Reading the interface between an antibody Fv and a NUDIX hydrolase

The surface this antibody Fv covers on its target, a NUDIX hydrolase from Rhodospirillales, consists of two helical stretches and nearby loops, with charged and nonpolar side chains close together. Every structure and every effect on binding described here is a computed estimate, plausible perhaps, but never measured.

Target sequence: MLRPRPVEQSCVVPYRMTETGMEFALITSRNTGRWIVPKGTVEPNMTPAASAAKEALEEAGLLGETGTEPLGEYFYSKFGRVYRVEIYPLLVTRELDDWDEKRFRKREWVGAADALFRITETLVQDAIRLLAETDGHIASPPR

Starting design: VH: QVQLVQSGAEVKKPGESVKVSCKASGYTFTSAAIHWVRQAPGQGLEWMGWIITSNGNPQYNEKFKGRVTITADKSTSTAYMELSSLRSEDTAVYYCARGELTLKYWGQGTTVTVSS VL: DIQMTQSPSSLSASVGDRVTITCKASQNINSFLAWYQQKPGKAPKLLISSASRLRSGVPSRFSGSGSGTDFTLTISSLQPEDFATYFCQQFRTPPLTFGQGTKVEIK

Structure prediction before any mutation:
């Protein structure tokens, strides 16, 4: 049997709690400047959650607690290949002033409504809704 | 402490416009969206649209697009809804509400009566 | 647009009765559904978010359940202050849409 396997990717939805409510960190894509979440191909010998946390550090300068359970997944096609993206929560505990891709990407903290306005992927939007609804009390809440 | 206080009742004729204000207090105005919802006498609730107060971007229910304008003034912590080309079926109570996803805090409502 | 259909449109009940109101979405909304209570002349009041999360200060006799397209609000023992109109509302996809309402009246 041929087993058509998608390219495995993972992303995080980075969030924090503030006195005025929950905020989400978004970044711009390098090519088009669209607002997105940190995402990348799952590295060999790395869990999808750990790989997504690595992307958050490299693309957005964000560190924190990455959930172990995905909030959802979605598929897309590009260059004749199918990609599967798992979505993980990231409770941000540290925001770096300098990071690998700072020169190529903007980073901005926004409320849930603004994040939903900017993000176009429905399943990422659902993850944002879930986090905002539960105040982040899902896989790995802050201590 | 979150409070939304709306402008007073309006009586209008068909073809006129109405602008309802919604003054917010008790929270940071730019931290949440303001929604507008109306209710005709004896009828259900109808979402008209919202505005992201941090950047002023509105989104409208297509039913009202072309007739409704939603704005926000950060300096006064006030949102506005203007409905133009009024018809008798626009007679309703108009509410503003604060929320990102669900409507936790509601204004007292503004009755708009459109009589021919 | 996602249509929200409530059942029944009205009901009569006595104090102490168990009341069940249903809400159906025209397409999957996961658990992104809220319930509101409205008394005459007043703004709606949020009771339940995310299908089943009771808002702080709402009595525990109120509960919600469901996911996908079928949702239920239950009042386990109806009290005099519960005679009101109840609305469901989806918040997955704009435009935000409400059910037509269920009026709960004294028998």
């Amino acid at each position: 049997m041929l087993r058509p396997r998608p390219v495995e990717q993972s992303c995080v939805v980075p969030y924090r709690m503030t006195e005025t409510g929950m905020e989400f960190a978004l970044i711009t894509s390098r090519n088009t400047g669209r607002w997105i979440v940190p995402k990348g191909t799952v590295e060999p010998n790395m869990t999808p959650a750990a790989s997504a946390a690595k992307e958050a550090l490299e693309e957005a300068g964000l560190l924190g607690e990455t959930g172990t359970e995905p909030l959802g997944e979605y598929f897309y096609s590009k260059f004749g290949r199918v990609y599967r993206v798992e979505i993980y929560p990231l409770l941000v505990t540290r925001e770096l002033d300098d990071w690998d891709e700072k020169r190529f990407r903007k980073r901005e903290w926004v409320g849930a409504a603004d994040a939903l306005f900017r993000i176009t992927e429905t399943l990422v939007q659902d993850a944002i809704r879930l986090l905002a609804e539960t105040d982040g009390h899902i896989a790995s809440p802050p201590r | 402490q979150v409070q939304l206080v709306q402008s007073g009742a309006e009586v209008k004729k068909p073809g006129e416009s109405v602008k309802v204000s919604c003054k917010a207090s008790g929270y940071t105005f730019t931290s949440a969206a303001i929604h507008w919802v109306r209710q005709a006498p004896g009828q259900g609730l109808e979402w008209m649209g919202w505005i992201i107060t941090s950047n002023g971007n509105p989104q409208y229910n297509e039913k009202f697009k072309g007739r409704v304008t939603i704005t926000a003034d950060k300096s006064t912590s006030t949102a506005y809804m203007e409905l133009s080309s009024l018809r008798s079926e626009d007679t309703a109570v108009y509410y503003c509400a604060r929320g990102e996803l669900t409507l936790k805090y509601w204004g007292q409502g503004t009755t708009v009566t459109v009589s021919s | 647009d996602i249509q929200m259909t409530q059942s029944p449109s009205s009901l009569s009940a006595s104090v102490g009765d168990r009341v069940t109101i249903t809400c159906k979405a025209s397409q999957n909304i996961n658990s992104f559904l809220a319930w509101y209570q409205q008394k005459p002349g007043k703004a709606p009041k949020l009771l339940i978010s995310s299908a089943s999360r009771l808002r702080s200060g709402v009595p525990s006799r109120f509960s919600g359940s469901g996911s996908g397209t079928d949702f239920t609000l239950t009042i386990s023992s109806l009290q005099p202050e519960d005679f009101a109109t109840y609305f469901c509302q989806q918040f997955r996809t704009p435009p935000l849409t409400f059910g037509q309402g269920t009026k709960v009246e004294i028998k």

Binder residues are marked VH or VL and numbered sequentially along each chain; residues with no chain label belong to the target. Each trial makes one or more swaps in the reference, the best design up to that point, and is judged against it.

1. VH Glu100Trp replaces a CDR-H3 glutamate that rests against target Ala112 and hydrogen-bonds to the backbone of Ala112 and Ala113. Do the predictions make this variant worth synthesizing for tighter binding? Result: No, it is expected to bind far worse. The variant cannot be placed reliably on the target. A bulky indole cannot accept hydrogen bonds as a carboxylate does, so an anchor at the start of the helix is probably lost.

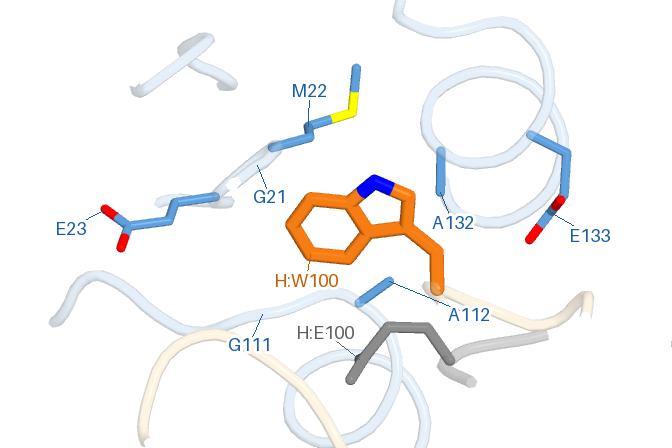
VH Glu100Trp, with the old side chain in gray, the new one in orange, and target residues including Gly111, Ala112 and Glu133 in blue. Only one of the repeated predictions is pictured each time, with dashes for its possible hydrogen bonds; the discussion ignores those that don't recur across predictions.

2. VL Leu96Phe changes a CDR-L3 residue with no consistent target contact. Is the prediction a gain, a loss or no change? Result: A gain, and this variant becomes the reference. The phenylalanine makes no consistent contact either, so contacts do not explain the improvement. The larger ring may firm up the packing between VH and VL.

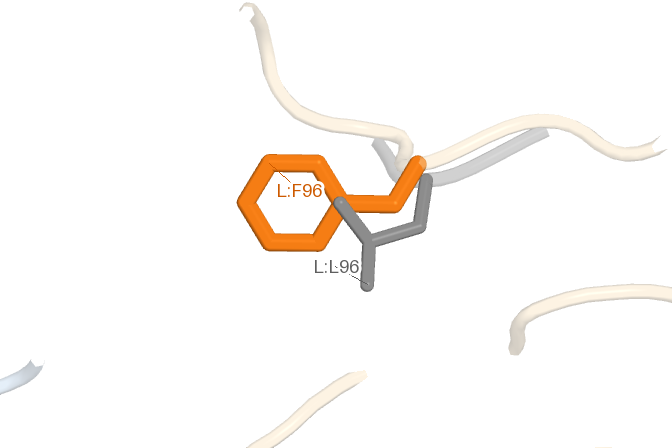
VL Leu96Phe, with no target residue near enough to be drawn.

3. VL Asn30Ser shortens a CDR-L1 side chain that hydrogen-bonds to Asp126. True or false: the swap is predicted to cost some binding. Result: False; modelled binding is about the same, and the reference stands. Serine has no lasting contact with the target, which suggests that this hydrogen bond contributes little.

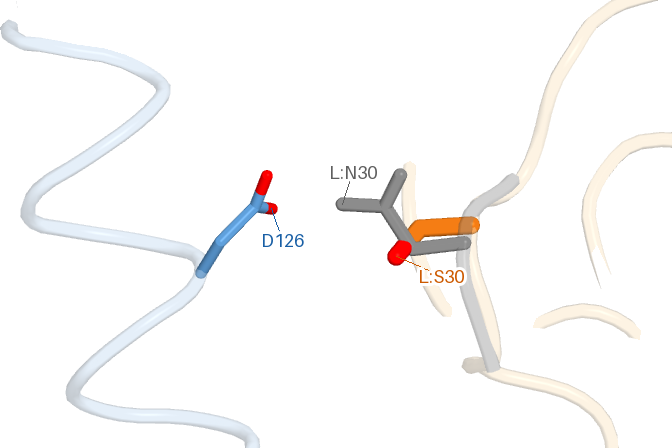
VL Asn30Ser beside target Asp126.

4. VL Phe32Ile replaces a CDR-L1 ring that lies against Asp126 and Arg129. Does it make the modelled association less stable? Result: Yes, far less stable, and the swap is dropped. No dependable bound arrangement emerges. Isoleucine is also hydrophobic, so the site seems to need the reach or flat face of the ring, a shape well suited to lying along an arginine.

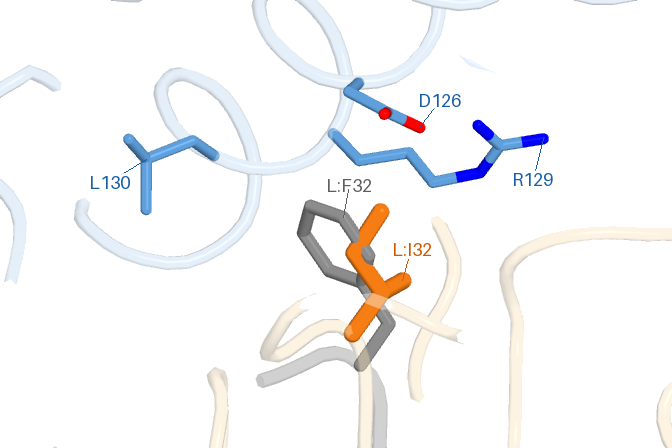
VL Phe32Ile with target Asp126, Arg129 and Leu130.

5. VH Ile52Phe + VL Arg92Ser alters both chains. The CDR-H2 isoleucine sits against Ala113, Asp114 and Phe117. The CDR-L3 arginine forms a salt bridge with Asp126 and a backbone hydrogen bond to Arg129, whose like charge is close by. Is this variant a promising one to synthesize? Result: No, predicted binding is far worse, and neither swap is kept. The position of the Fv becomes uncertain. Crowding by the ring or loss of the salt bridge could be responsible, and this trial cannot separate them.

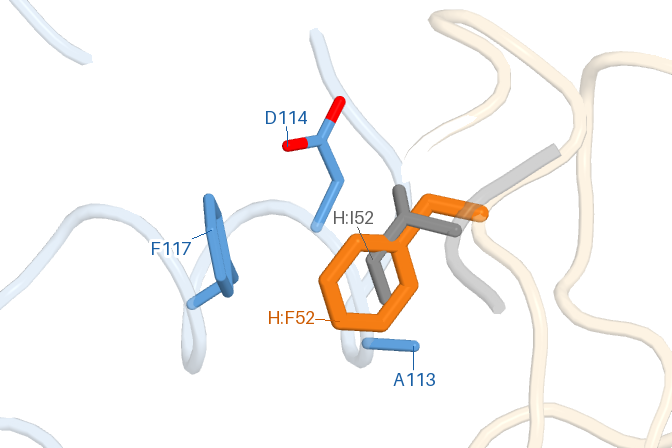
VH Ile52Phe with target Ala113, Asp114 and Phe117.

6. VL Phe32Gln puts a polar amide where the CDR-L1 ring meets Asp126 and Arg129. Gain, loss or no change? Result: A large predicted loss, so phenylalanine stays. The model yields no trustworthy complex. Glutamine could in principle hydrogen-bond to either charged neighbor, but that apparently cannot replace a broad, rigid surface.

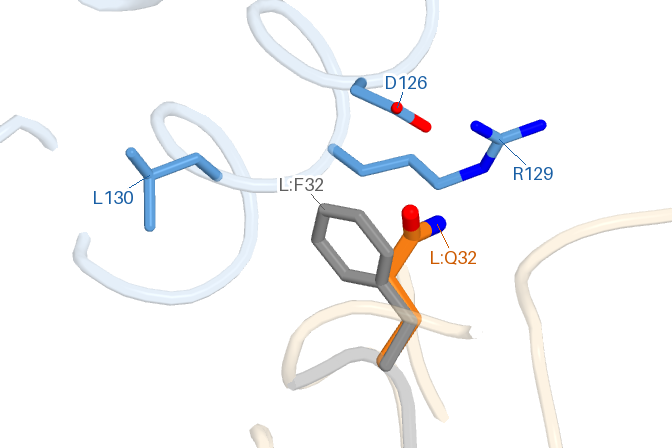
VL Phe32Gln, laid onto the earlier design's pose, with target Asp126, Arg129 and Leu130.

7. VH Asn57Leu + VL Ser50Asn changes a CDR-H2 residue resting on Phe117 and a CDR-L2 residue that only grazes Glu133. True or false: the pair is expected to weaken binding. Result: False; predicted binding improves, and both swaps enter the reference. The leucine still meets Phe117, while the new asparagine brushes Leu130, Glu133 and Thr134. VL Arg53 gains a salt bridge with Asp135, and VH Glu100 loses its bond to the Ala113 backbone. A nonpolar partner for Phe117 and the added salt bridge may both help, but neither swap can be credited alone.

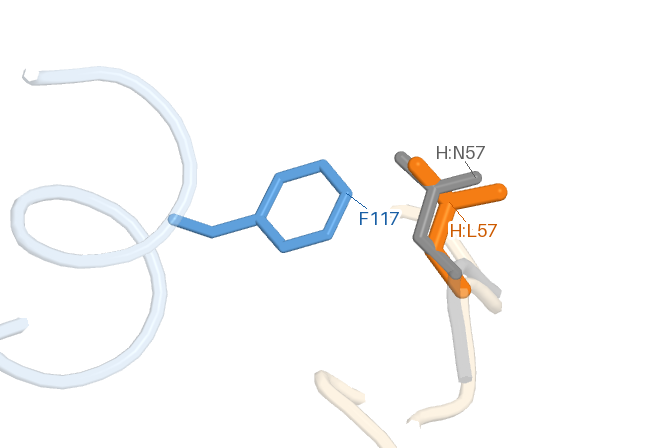
VH Asn57Leu beside target Phe117.

8. VH Trp50Tyr puts a smaller aromatic at a CDR-H2 position that contacts Ala113. Does the computed complex become less stable? Result: No, its stability is about the same, and the reference is unchanged. Tyrosine only just reaches Ala113. VH Glu100 regains its bond to that residue's backbone, while VH Ser54 loses one to Asp114. These shifts may cancel, and the full bulk of tryptophan appears unnecessary.

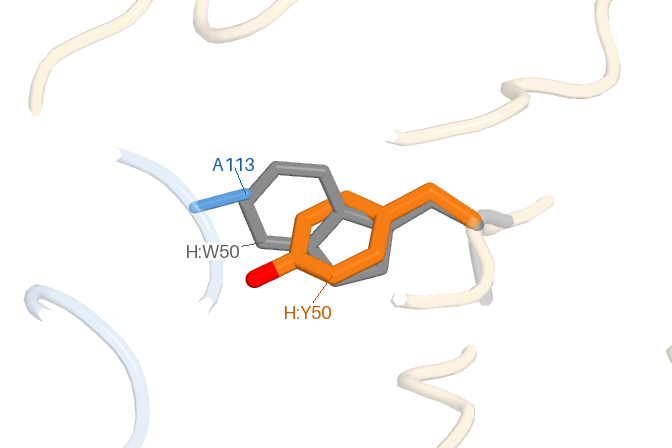
VH Trp50Tyr beside target Ala113.

9. VH Ser54Tyr + VH Leu103Ala enlarges a CDR-H2 serine bonded to Asp114 and trims a CDR-H3 leucine with no regular target contact. Would this be worth making in search of a tighter binder? Result: No, it is predicted to bind worse, and both swaps are dropped. The tyrosine hydrogen-bonds to Glu108 instead of Asp114. That may be a poor trade, or the alanine may leave CDR-H3 less well supported.

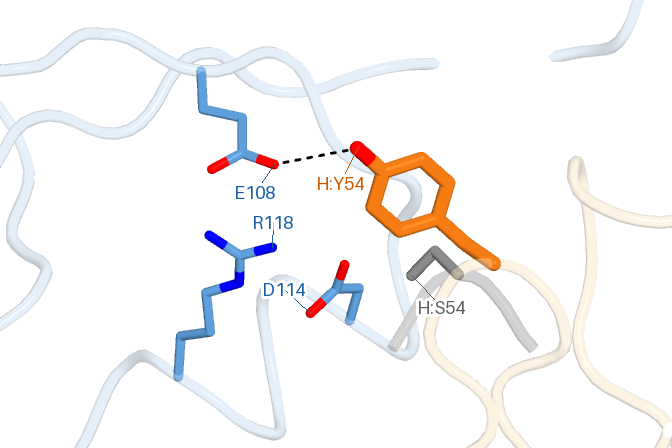
VH Ser54Tyr with target Glu108, Asp114 and Arg118.

10. VH Ala32Lys lengthens a CDR-H1 residue that has no persistent contact with the target. Gain, loss or no change? Result: A predicted gain, carried forward in the reference. Lysine hydrogen-bonds to the backbone of Thr20. Elsewhere, VL Asn50 settles against Glu133, and VH Thr102 loses its backbone bond to that residue. The long side chain probably helps by reaching a target loop that alanine could not.

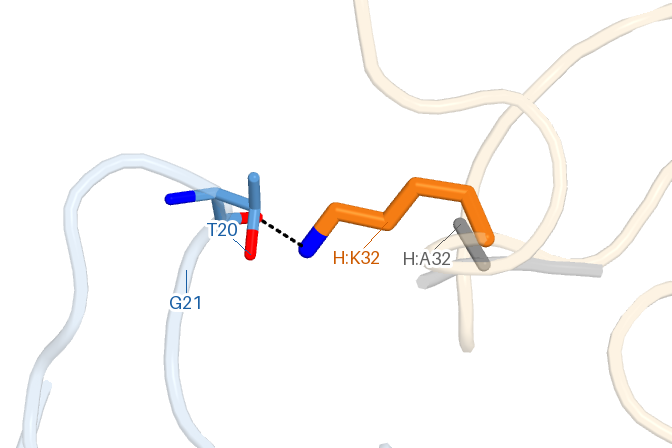
VH Ala32Lys with target Thr20 and Gly21.

11. VH Ile52Arg introduces a charge where CDR-H2 lies against Ala113, Asp114 and Phe117. True or false: this would cost binding in the model. Result: True, the predicted loss is large, and isoleucine stays. Arginine touches the same residues but forms no salt bridge with Asp114. VH Ser54 loses its bond to Asp114, and VL Ser49 and VL Asn50 lose contacts with Glu133, although VH Thr102 regains one. A long, charged side chain probably fits this spot poorly and shifts the wider interface.

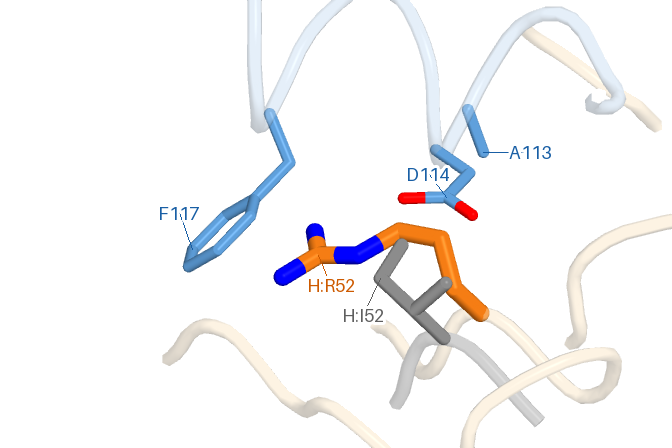
VH Ile52Arg with target Ala113, Asp114 and Phe117.

12. VL Phe32Lys places a positive charge where the CDR-L1 ring now contacts Asp126, Arg129 and Leu130. Is the association expected to become less stable? Result: Yes, much less stable in the model, and the swap is discarded. No convincing binding geometry is found. Lysine might pair with Asp126, but it would also sit near the positive Arg129. Since isoleucine and glutamine fared just as poorly, loss of the ring is the likeliest common cause.

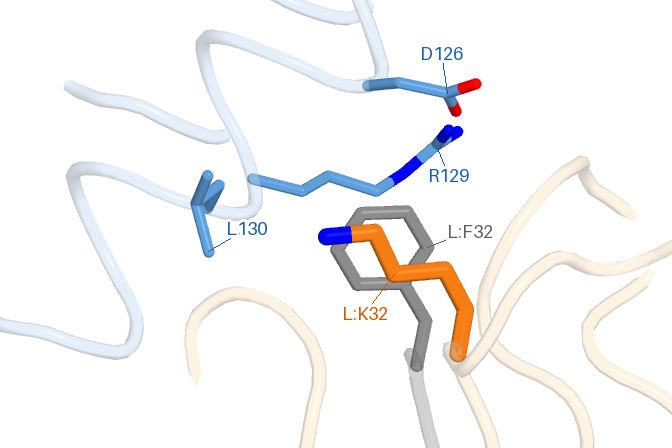
VL Phe32Lys with target Asp126, Arg129 and Leu130.

13. VH Leu101Asn + VL Arg55Lys changes a CDR-H3 leucine nestled against Leu116, Arg129 and Glu133, and a CDR-L2 arginine that skims Glu133. Does this variant merit synthesis? Result: No, computed binding is worse, and the reference stands. The asparagine stays against Arg129 and bonds to its backbone, but leaves Leu116 and Glu133. The lysine forms a salt bridge with Glu133, and VH Thr28 meets Thr20. However, VH Lys32 loses its bond to Thr20, and VL Arg53 its bridge to Asp135. The new polar contacts seem not to repay these losses, though either swap could be responsible.

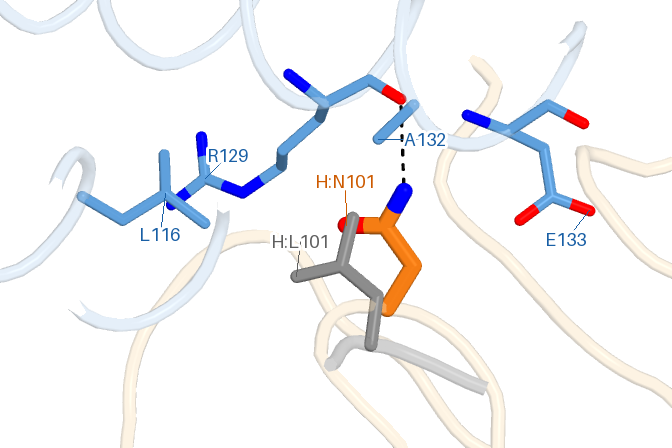
VH Leu101Asn with target Leu116, Arg129, Ala132 and Glu133.

14. VH Glu100Phe replaces the CDR-H3 glutamate, which in this reference touches Ala112 and bonds to the backbone of both Ala112 and Ala113. Gain, loss or no change? Result: A predicted loss, so glutamate stays. The ring contacts Ala112, Ala113, Leu116, Ala132 and Glu133, and the backbones of VH Leu101 and VH Thr102 bond to Glu133. Yet VH Lys32 lets go of Thr20, and VH Ile52 of Asp114 and Phe117. As with tryptophan, aromatic bulk appears a poor substitute for the carboxylate's hydrogen bonds.

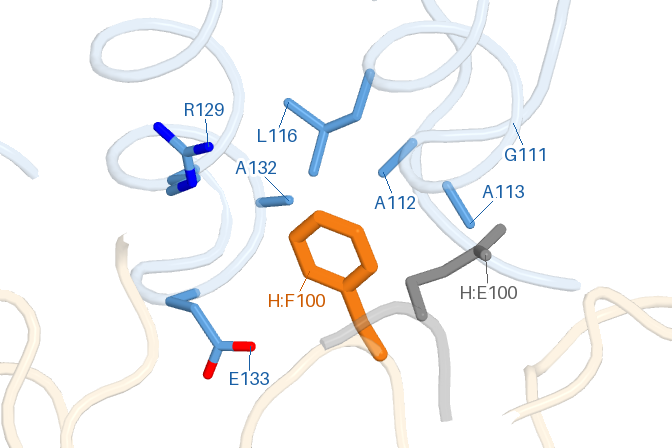
VH Glu100Phe with target residues including Ala112, Ala113, Leu116, Ala132 and Glu133.

15. VH Trp50Leu exchanges the CDR-H2 indole on Ala113 for a smaller, aliphatic side chain. True or false: some predicted binding is lost. Result: False; modelled binding improves, and the variant becomes the reference. Leucine contacts Phe117, as VL Pro94 and VL Phe96 now do, and VL Arg92 closes against Arg129. VH Ile52 and VH Leu57 give up Phe117, and VH Ser54 loses its bond to Asp114. Removing the large ring may let Phe117 settle toward CDR-L3, a shift not seen with tyrosine.

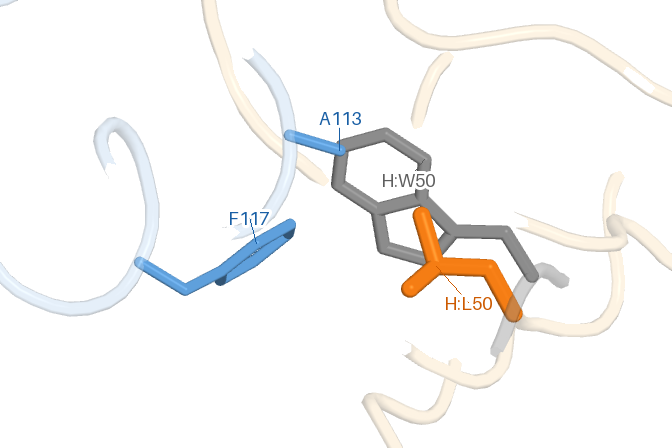
VH Trp50Leu with target Ala113 and Phe117.

16. VH Ser31Pro + VH Thr102Ile changes a CDR-H1 serine resting on Thr20 and a CDR-H3 threonine in faint contact with Glu133. Does the pair destabilize the modelled complex? Result: Yes, predicted stability falls, and neither swap is kept. Proline only brushes Thr20, Glu23 and Gly111. Isoleucine presses on Glu133, but VH Leu101 loses that contact. Proline may constrain its loop, or isoleucine may displace its neighbor; the effects are not separated.

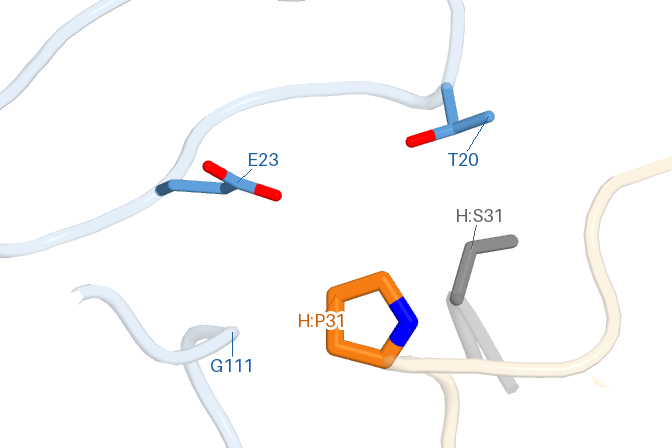
VH Ser31Pro with target Thr20, Glu23 and Gly111.

The best design overall comes from trial 15 and is predicted to bind far better than the start. It carries VH Ala32Lys + VH Trp50Leu + VH Asn57Leu + VL Ser50Asn + VL Leu96Phe.

Final design: VH: QVQLVQSGAEVKKPGESVKVSCKASGYTFTSKAIHWVRQAPGQGLEWMGLIITSNGLPQYNEKFKGRVTITADKSTSTAYMELSSLRSEDTAVYYCARGELTLKYWGQGTTVTVSS VL: DIQMTQSPSSLSASVGDRVTITCKASQNINSFLAWYQQKPGKAPKLLISNASRLRSGVPSRFSGSGSGTDFTLTISSLQPEDFATYFCQQFRTPPFTFGQGTKVEIK

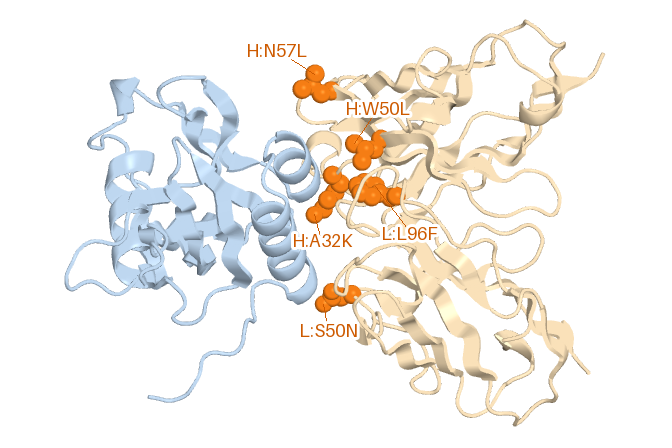
The whole final complex, with the target in pale blue, the binder in pale orange, and side chains that differ from the start as orange spheres.

For this target, the predictions favor keeping a carboxylate at VH 100 for the backbone of Ala112 and Ala113, a phenyl ring at VL 32 against Asp126 and Arg129, and a compact nonpolar residue at VH 52. They also favor lysine at VH 32 to reach the Thr20 backbone, and leucine at VH 50 with phenylalanine at VL 96 around Phe117. Evidence from paired swaps, which is less certain, supports VH Leu57 with VL Asn50, and retaining VH Leu101 and VL Arg92. The hydrogen bonds from VL Asn30 and VH Ser54 look dispensable.

The predictions argue against aromatics at VH 100, arginine at VH 52, and giving up the ring at VL 32. They also caution against adding contacts at the expense of existing anchors, since a new salt bridge or a broader nonpolar contact can still come with weaker modelled binding.